Redesigning a minibinder against a DUF3144 protein

Our target is a DUF3144 domain-containing protein from Gammaproteobacteria.

Target sequence: MSEEKQKTPFFDLADRYINLANELAQKEGTADAGTALRYAAARYNTFEASLSTKDLSGDHEKMIDMLCDDFREMLKVNMKDYIQRIAANN

Starting binder sequence: SPASDAAIQLIYLRSAARFHKRVPPEEVYQILDLAVEAGVLSPEGRRRIREAVEPVERAEGEEERNEELEKLAEVLDEGVKEALRRLDQ

The predicted pose of the binder on its target:
């Protein structure tokens, strides 16, 4: 269990967001922490994209594609890990 | 898993470069070393990415740095695609 994740600044930061989502889900009971997190990421990523260009209107479709590709690829990697983990426990 | 973690970190580096964010070279190199150790990136892939970091570090001014970050992002994209292919094996 403790050997599954590489300890880098990036993962340390990601863990802080995940821990907060877990806390809010437990504290709120039935709160949809996952959907709120997904929206929060979309809003914050839009803000960050706006800082990286002087022409957001002209660049936004490409930036949306890049952000969606990142999320899709990371999600697929995590899904593969979870599928393998579940299969190993059955 | 170490392989999945390494692939995700390569995606992170590519995203940072695409959006003109500089990641400290020490962190970049740590991620590359972990990716090679995990078997998702070849030593040649690591070498190409390391070479692309140097012009970013020597850039003078924001415009030149952003241009070099976009080139780094292209090389990182090759590394990400290699890593994802290896994970699918």
């Amino acid at each position: 269990m403790s050997e599954e994740k590489q300890k880098t600044p990036f993962f340390d930061l990601a863990d802080r967001y995940i821990n907060l989502a877990n806390e809010l889900a437990q504290k709120e009971g039935t709160a949809d922490a996952g959907t709120a997190l997904r929206y929060a990421a979309a809003r914050y990523n839009t803000f960050e994209a706006s800082l990286s260009t002087k022409d957001l209107s002209g660049d936004h479709e490409k930036m949306i594609d890049m952000l969606c590709d990142d999320f899709r690829e990371m999600l697929k990697v995590n899904m593969k890990d979870y599928i393998q983990r579940i299969a190993a426990n059955n | 898993s170490p392989a999945s973690d390494a692939a995700i970190q390569l995606i992170y580096l590519r995203s940072a470069a695409r959006f003109h964010k500089r990641v400290p070279p020490e962190e970049v190199y740590q991620i590359l070393d972990l990716a090679v150790e995990a078997g998702v990136l070849s030593p040649e892939g690591r070498r190409r990415i390391r070479e692309a970091v140097e012009p970013v570090e020597r850039a003078e001014g924001e415009e030149e740095r952003n241009e070099e970050l976009e080139k780094l992002a292209e090389v990182l994209d090759e590394g990400v695609k290699e890593a994802l292919r290896r994970l699918d094996q």

Every structure and binding change here is a computer prediction, not a laboratory measurement.

With S15H+K21R, the modelled complex seems more loosely bound than that of the parent, meaning our best design so far. H15 keeps serine's hydrogen bond to target D70 and adds one to target E48. R21, though still positive, loses lysine's salt bridge to E48, which may be the cost.

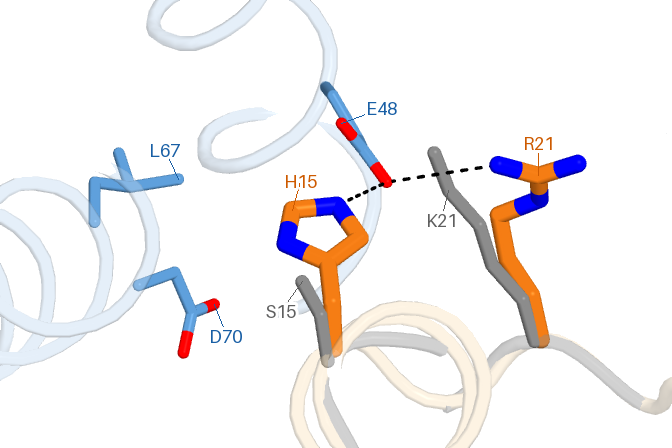
S15H and K21R near target E48, L67 and D70, with old side chains gray, new ones orange and target residues blue. Throughout, dashed lines are the polar contacts of just the one model drawn; the discussion ignores those that don't recur across predictions.

With R14M+K21N+L87Y installed, we expect a far inferior binder. Y87 gains a hydrogen bond to target D81, but neutral residues at 14 and 21 give up the salt bridges to target D70, E73 and E48. Removing positive charge opposite this acidic surface probably outweighs the gain.

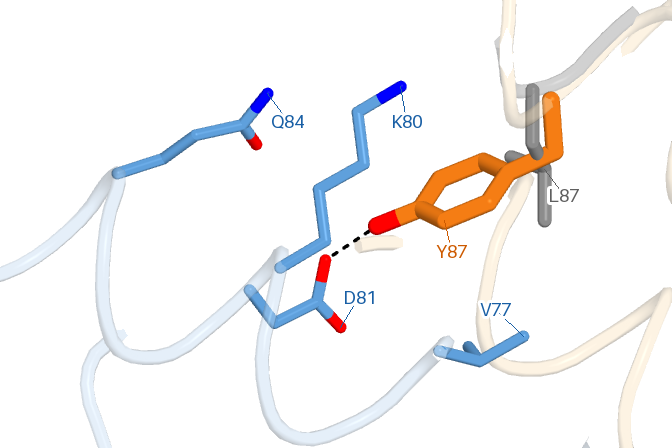
L87Y with target V77, K80, D81 and Q84.

With D5S+I8V+F19M, the binder is predicted to hold the target less tightly. S5 loses a hydrogen bond to the backbone of target Q6, while V8 keeps isoleucine's partners. F19 lay against target A49, S52, M63, M66 and L67; flexible methionine retains only A49, suggesting that this patch favors a broad ring.

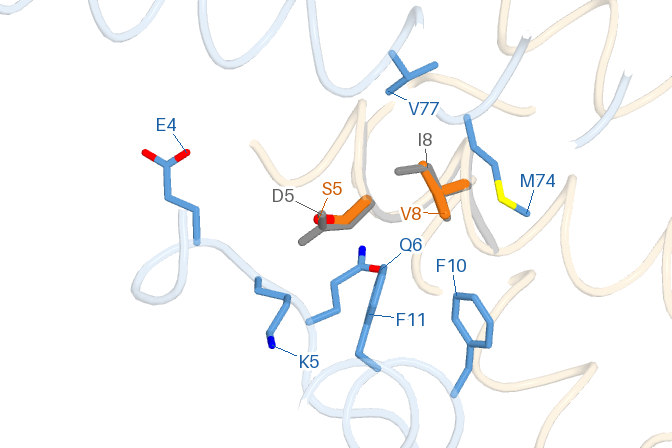
I8V and D5S with target Q6, F10, F11, M74 and V77.

Next we model S1L+I8V+R14Y, and it appears to impair binding severely. The binder cannot be placed reliably, so we have no new contacts to read. Tyrosine lacks the charge that paired R14 with target D70 and E73, a plausible cause.

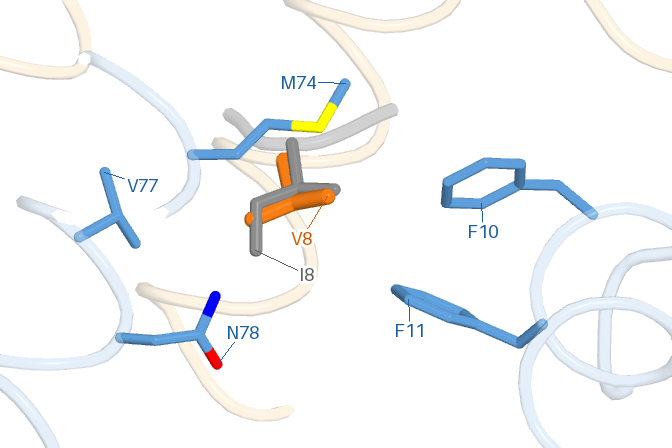
I8V with target F10, F11, M74 and V77.

Swap in I8W+R14N+S15H and the predicted binder ends up much weaker. Its position is again uncertain. R14's charge is gone, and tryptophan may crowd the hydrophobic site that I8 occupies among target F10, F11, M74 and V77.

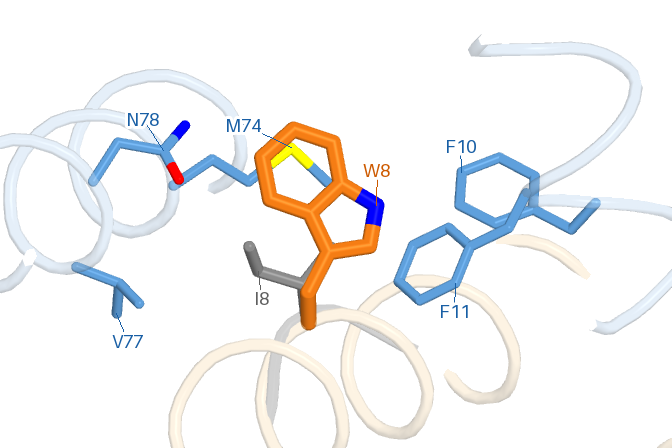
I8W among target F10, F11, M74 and V77.

With Y12L+Q30R+A83Y, the modelled complex seems more tightly bound, and this variant becomes the parent. L12 meets target F10 as tyrosine did, R30 only grazes target T8, and Y83 makes no lasting contact. Elsewhere, binder A7 settles against target V77 and binder R18 forms a salt bridge with target D69. A small shift in seating may help, but no single replacement can take the credit.

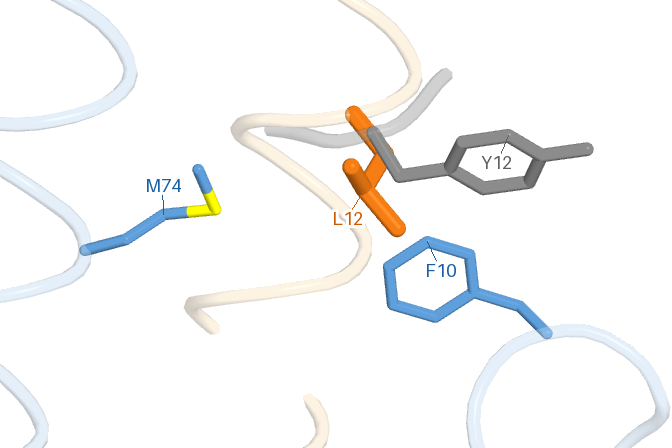
Y12L beside target F10 and M74.

With P2V+A7S+L84N installed, we expect a far inferior binder. V2 reaches target K5, but polar S7 hardly meets target V77, and N84 loses leucine's contact with target E73. Binder K81 also loses its salt bridge to E73. Nonpolar side chains at 7 and 84 may help seat the first and fourth helices.

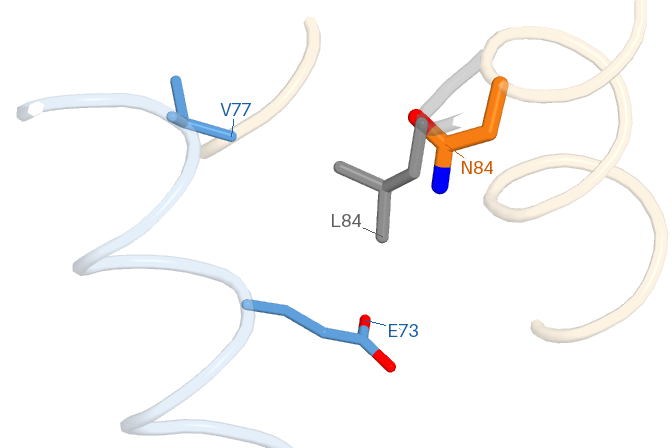
L84N near target E73 and V77.

With S15I+R18F+V80I, the binder is predicted to hold the target far less tightly. No dependable binding arrangement emerges. In the parent, S15 hydrogen-bonds to target D70 and R18 pairs with target D69; hydrophobic replacements can do neither.

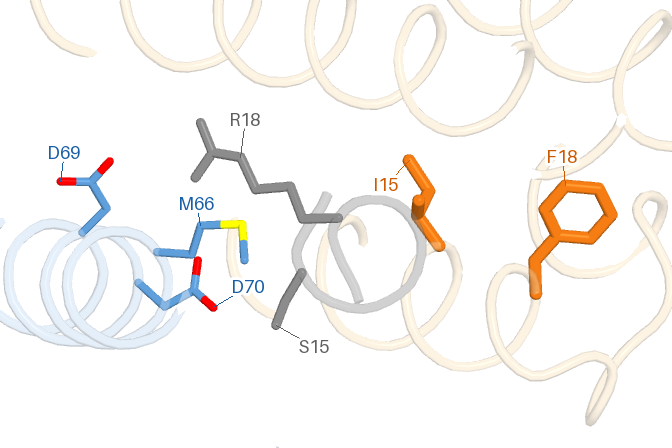
R18F and S15I near target M66, D69 and D70, with the variant laid onto the parent's pose.

Now we model S4A+Q9N+L12Y, and it appears to leave binding essentially unaffected, so the parent stays. A4 rests against target D81, N9 still meets target F11, and Y12 still meets target F10. Restoring tyrosine without an evident penalty suggests that position 12 accepts either hydrophobic shape.

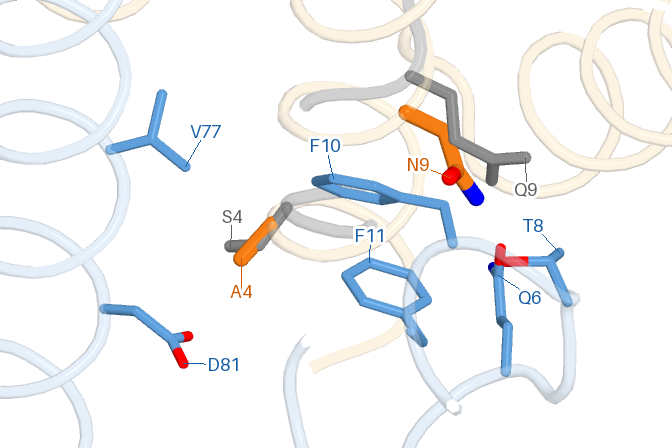
Q9N and S4A with target T8, F10, F11, V77 and D81.

Swap in A7N+L87K+D88K and the predicted binder ends up much weaker. N7 largely leaves target V77, and K87 loses both leucine's packing and its backbone hydrogen bond with target K80. The new lysines find no stable partner, perhaps because K80 repels them.

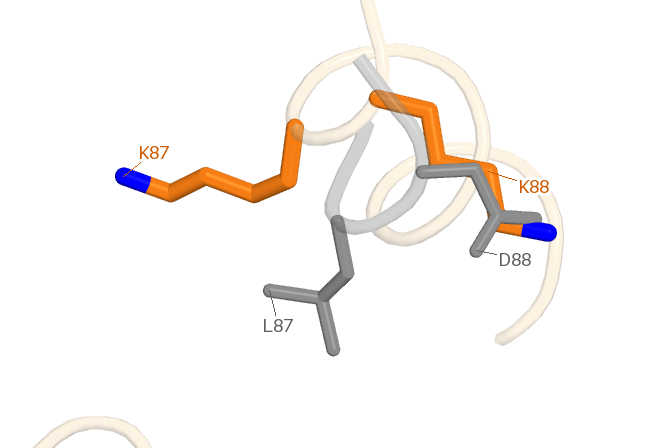
L87K and D88K, with the parent laid onto the new pose and no target residue close enough to draw.

With A7Y+S15D+R18F, the modelled complex seems far more loosely bound. The placement is too uncertain to interpret, but chemistry offers suspects. D15 would put an acid beside target D70 just as R18's positive charge disappears, and Y7 may be too bulky against target V77.

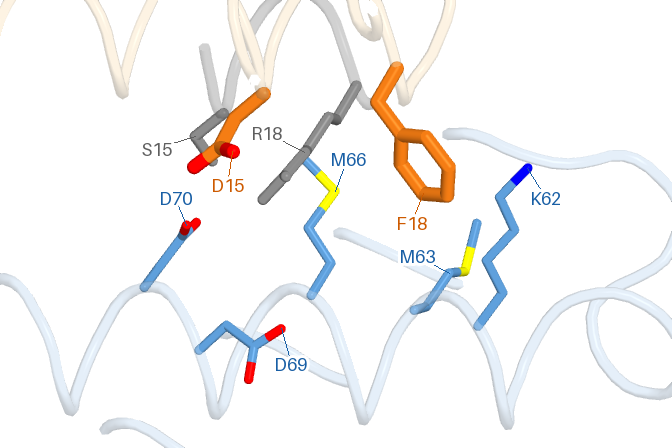
R18F and S15D near target M66, D69 and D70.

With R14H+E70V+L84K installed, we expect a far inferior binder. The model finds no convincing way to dock it. Histidine is shorter than arginine and mostly neutral, making it an unlikely substitute between target D70 and E73. Losing the binder's nonpolar L84 may also contribute.

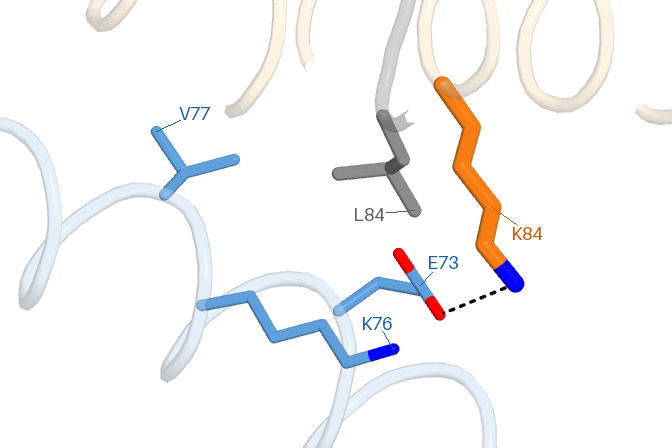
L84K near target E73, K76 and V77.

With D5E+S15H+E62D, the binder is predicted to hold the target about as tightly, and we keep the parent. E5 stays against target F11 but loses the hydrogen bond to target Q6, which therefore looks dispensable. H15 preserves the bond to target D70, and binder position 62 remains out of contact.

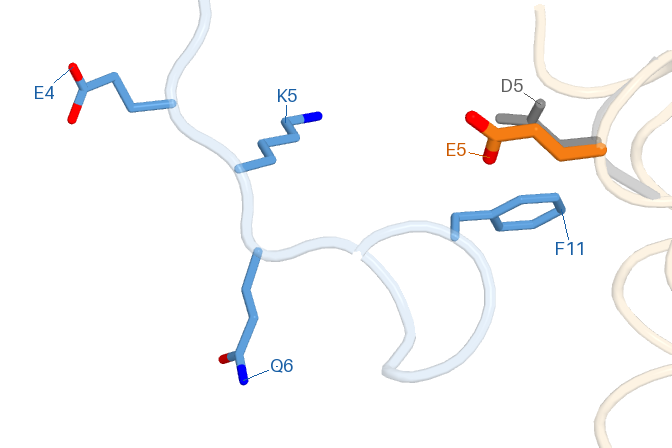
D5E with target K5, Q6 and F11.

Here we model A7I+K21L+K81N, and it appears to impair binding severely. I7 still touches target V77, and L21 gives up only a marginal contact with target S52. N81 loses the salt bridge to target E73, while binder R18 loses its own to target D69. Lost charge pairing or extra bulk at 7 could be responsible.

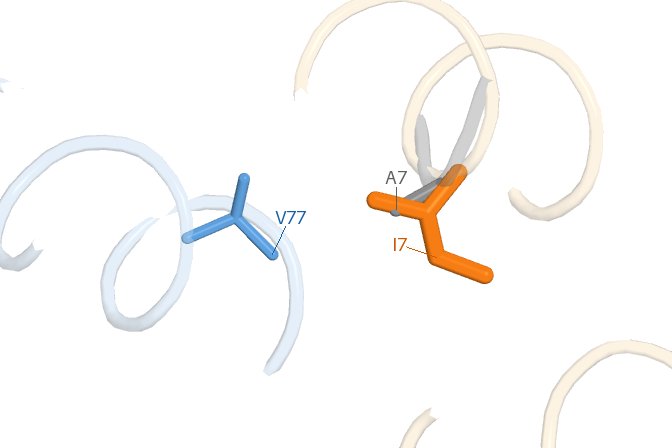
A7I beside target V77.

Swap in L12P+R14H+S15R and the predicted binder ends up much weaker. We get no trustworthy picture of the complex. Proline probably distorts the first helix, which carries most of the interface, and R14's salt bridges are again sacrificed.

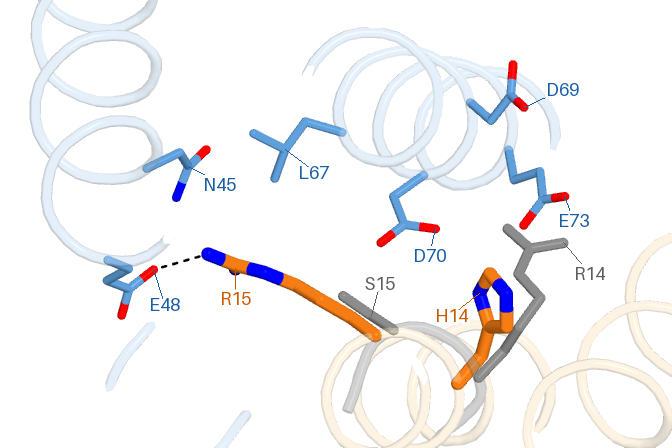
S15R and R14H with target E48, D69, D70 and E73.

With P2E+E70Q+L87F, the modelled complex seems more loosely bound. E2 only brushes target K5, and Q70 loses a faint contact with target K62. F87 still leans on target K80 but loses the backbone hydrogen bond, so the ring may seat the binder's end less well than leucine.

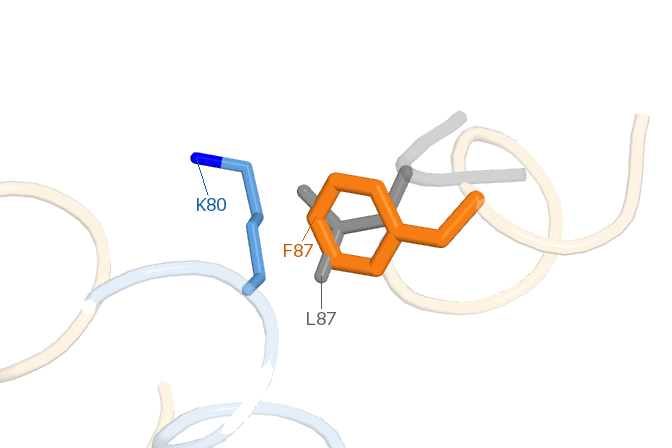
L87F beside target K80.

With A7N+I8V+L84M installed, we expect an inferior binder. M84 spreads across target E73, K76 and V77, and V8 picks up target F10, but both N7 and V8 retreat from V77. The added contacts apparently do not compensate.

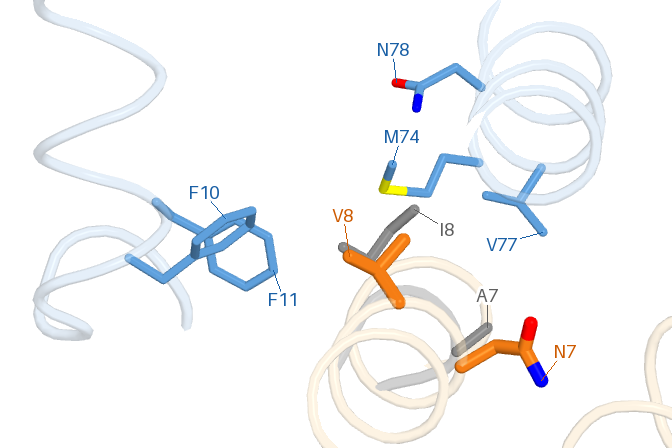
I8V and A7N with target F10, F11, M74 and V77.

With S1N+S4A+S15R, the binder is predicted to hold the target less tightly. N1 hydrogen-bonds to target D81, and A4 rests against it. R15 reaches target E48 for a salt bridge but no longer hydrogen-bonds to target D70, and binder R18 releases target D69. This looks like an unfavorable trade.

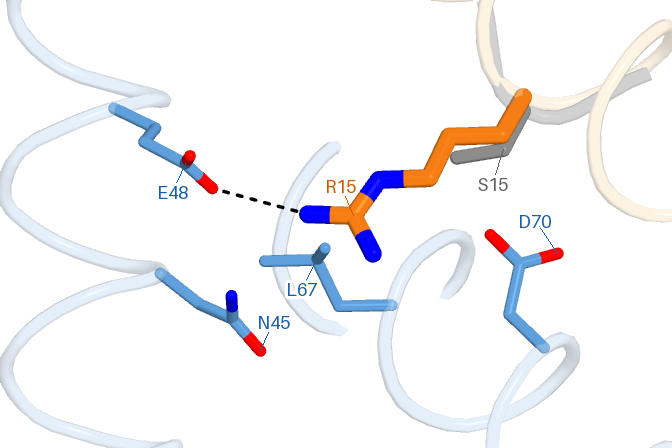
S15R with target N45, E48, L67 and D70.

We now model S1G+Q9L+S15H, and it appears to enhance binding, making this variant the parent. G1 stays at the fringe near target D81, H15 keeps the bond to target D70, and L9 takes over glutamine's contact with target F11. Leucine may suit that aromatic ring better, but the partners are unchanged and do not tell us which replacement helps.

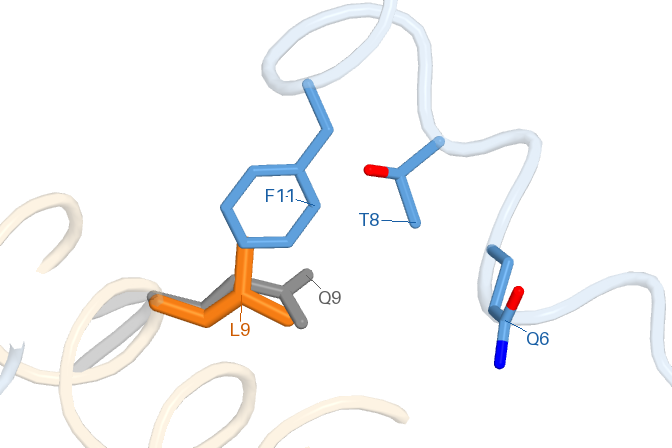
Q9L with target Q6, T8 and F11.

That variant is our best overall, carrying S1G+Q9L+Y12L+S15H+Q30R+A83Y relative to the start, and its interface is predicted with confidence.

Final binder sequence: GPASDAAILLILLRHAARFHKRVPPEEVYRILDLAVEAGVLSPEGRRRIREAVEPVERAEGEEERNEELEKLAEVLDEGVKEYLRRLDQ

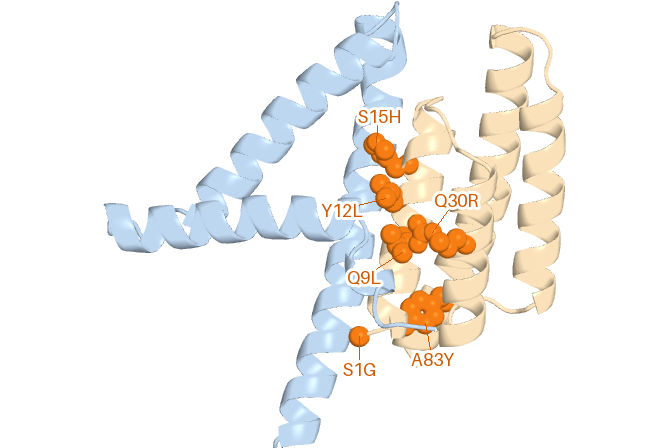
The final complex, with the target pale blue, the binder pale orange and side chains that differ from the start as orange spheres.

So what does this target want? Because the replacements came in groups, our answer is an inference. The predictions favor a first helix that offers hydrophobic side chains to the target's nonpolar patches: I8 against F10, F11, M74 and V77, L9 against F11, leucine or tyrosine at 12 against F10, and F19 against M63, M66 and L67. Binder I11, never varied, also meets target M74, and position 7 does best as a small alanine against target V77.

The target's acidic stretch calls for positive charge: binder R14 for D70 and E73, R18 for D69, and K81 for E73. Every variant replacing R14 or R18 is predicted to be far weaker. Between them, position 15 favors serine or histidine, which can hydrogen-bond to target D70. On the fourth helix, the predictions favor L84 against target E73 and L87 against target V77 and K80.

They argue against neutralizing those basic residues, putting an acid or a hydrophobic group at 15, resizing 7 or 8, and placing proline within the first helix. New contacts elsewhere seldom seem to repay the loss of these pairings.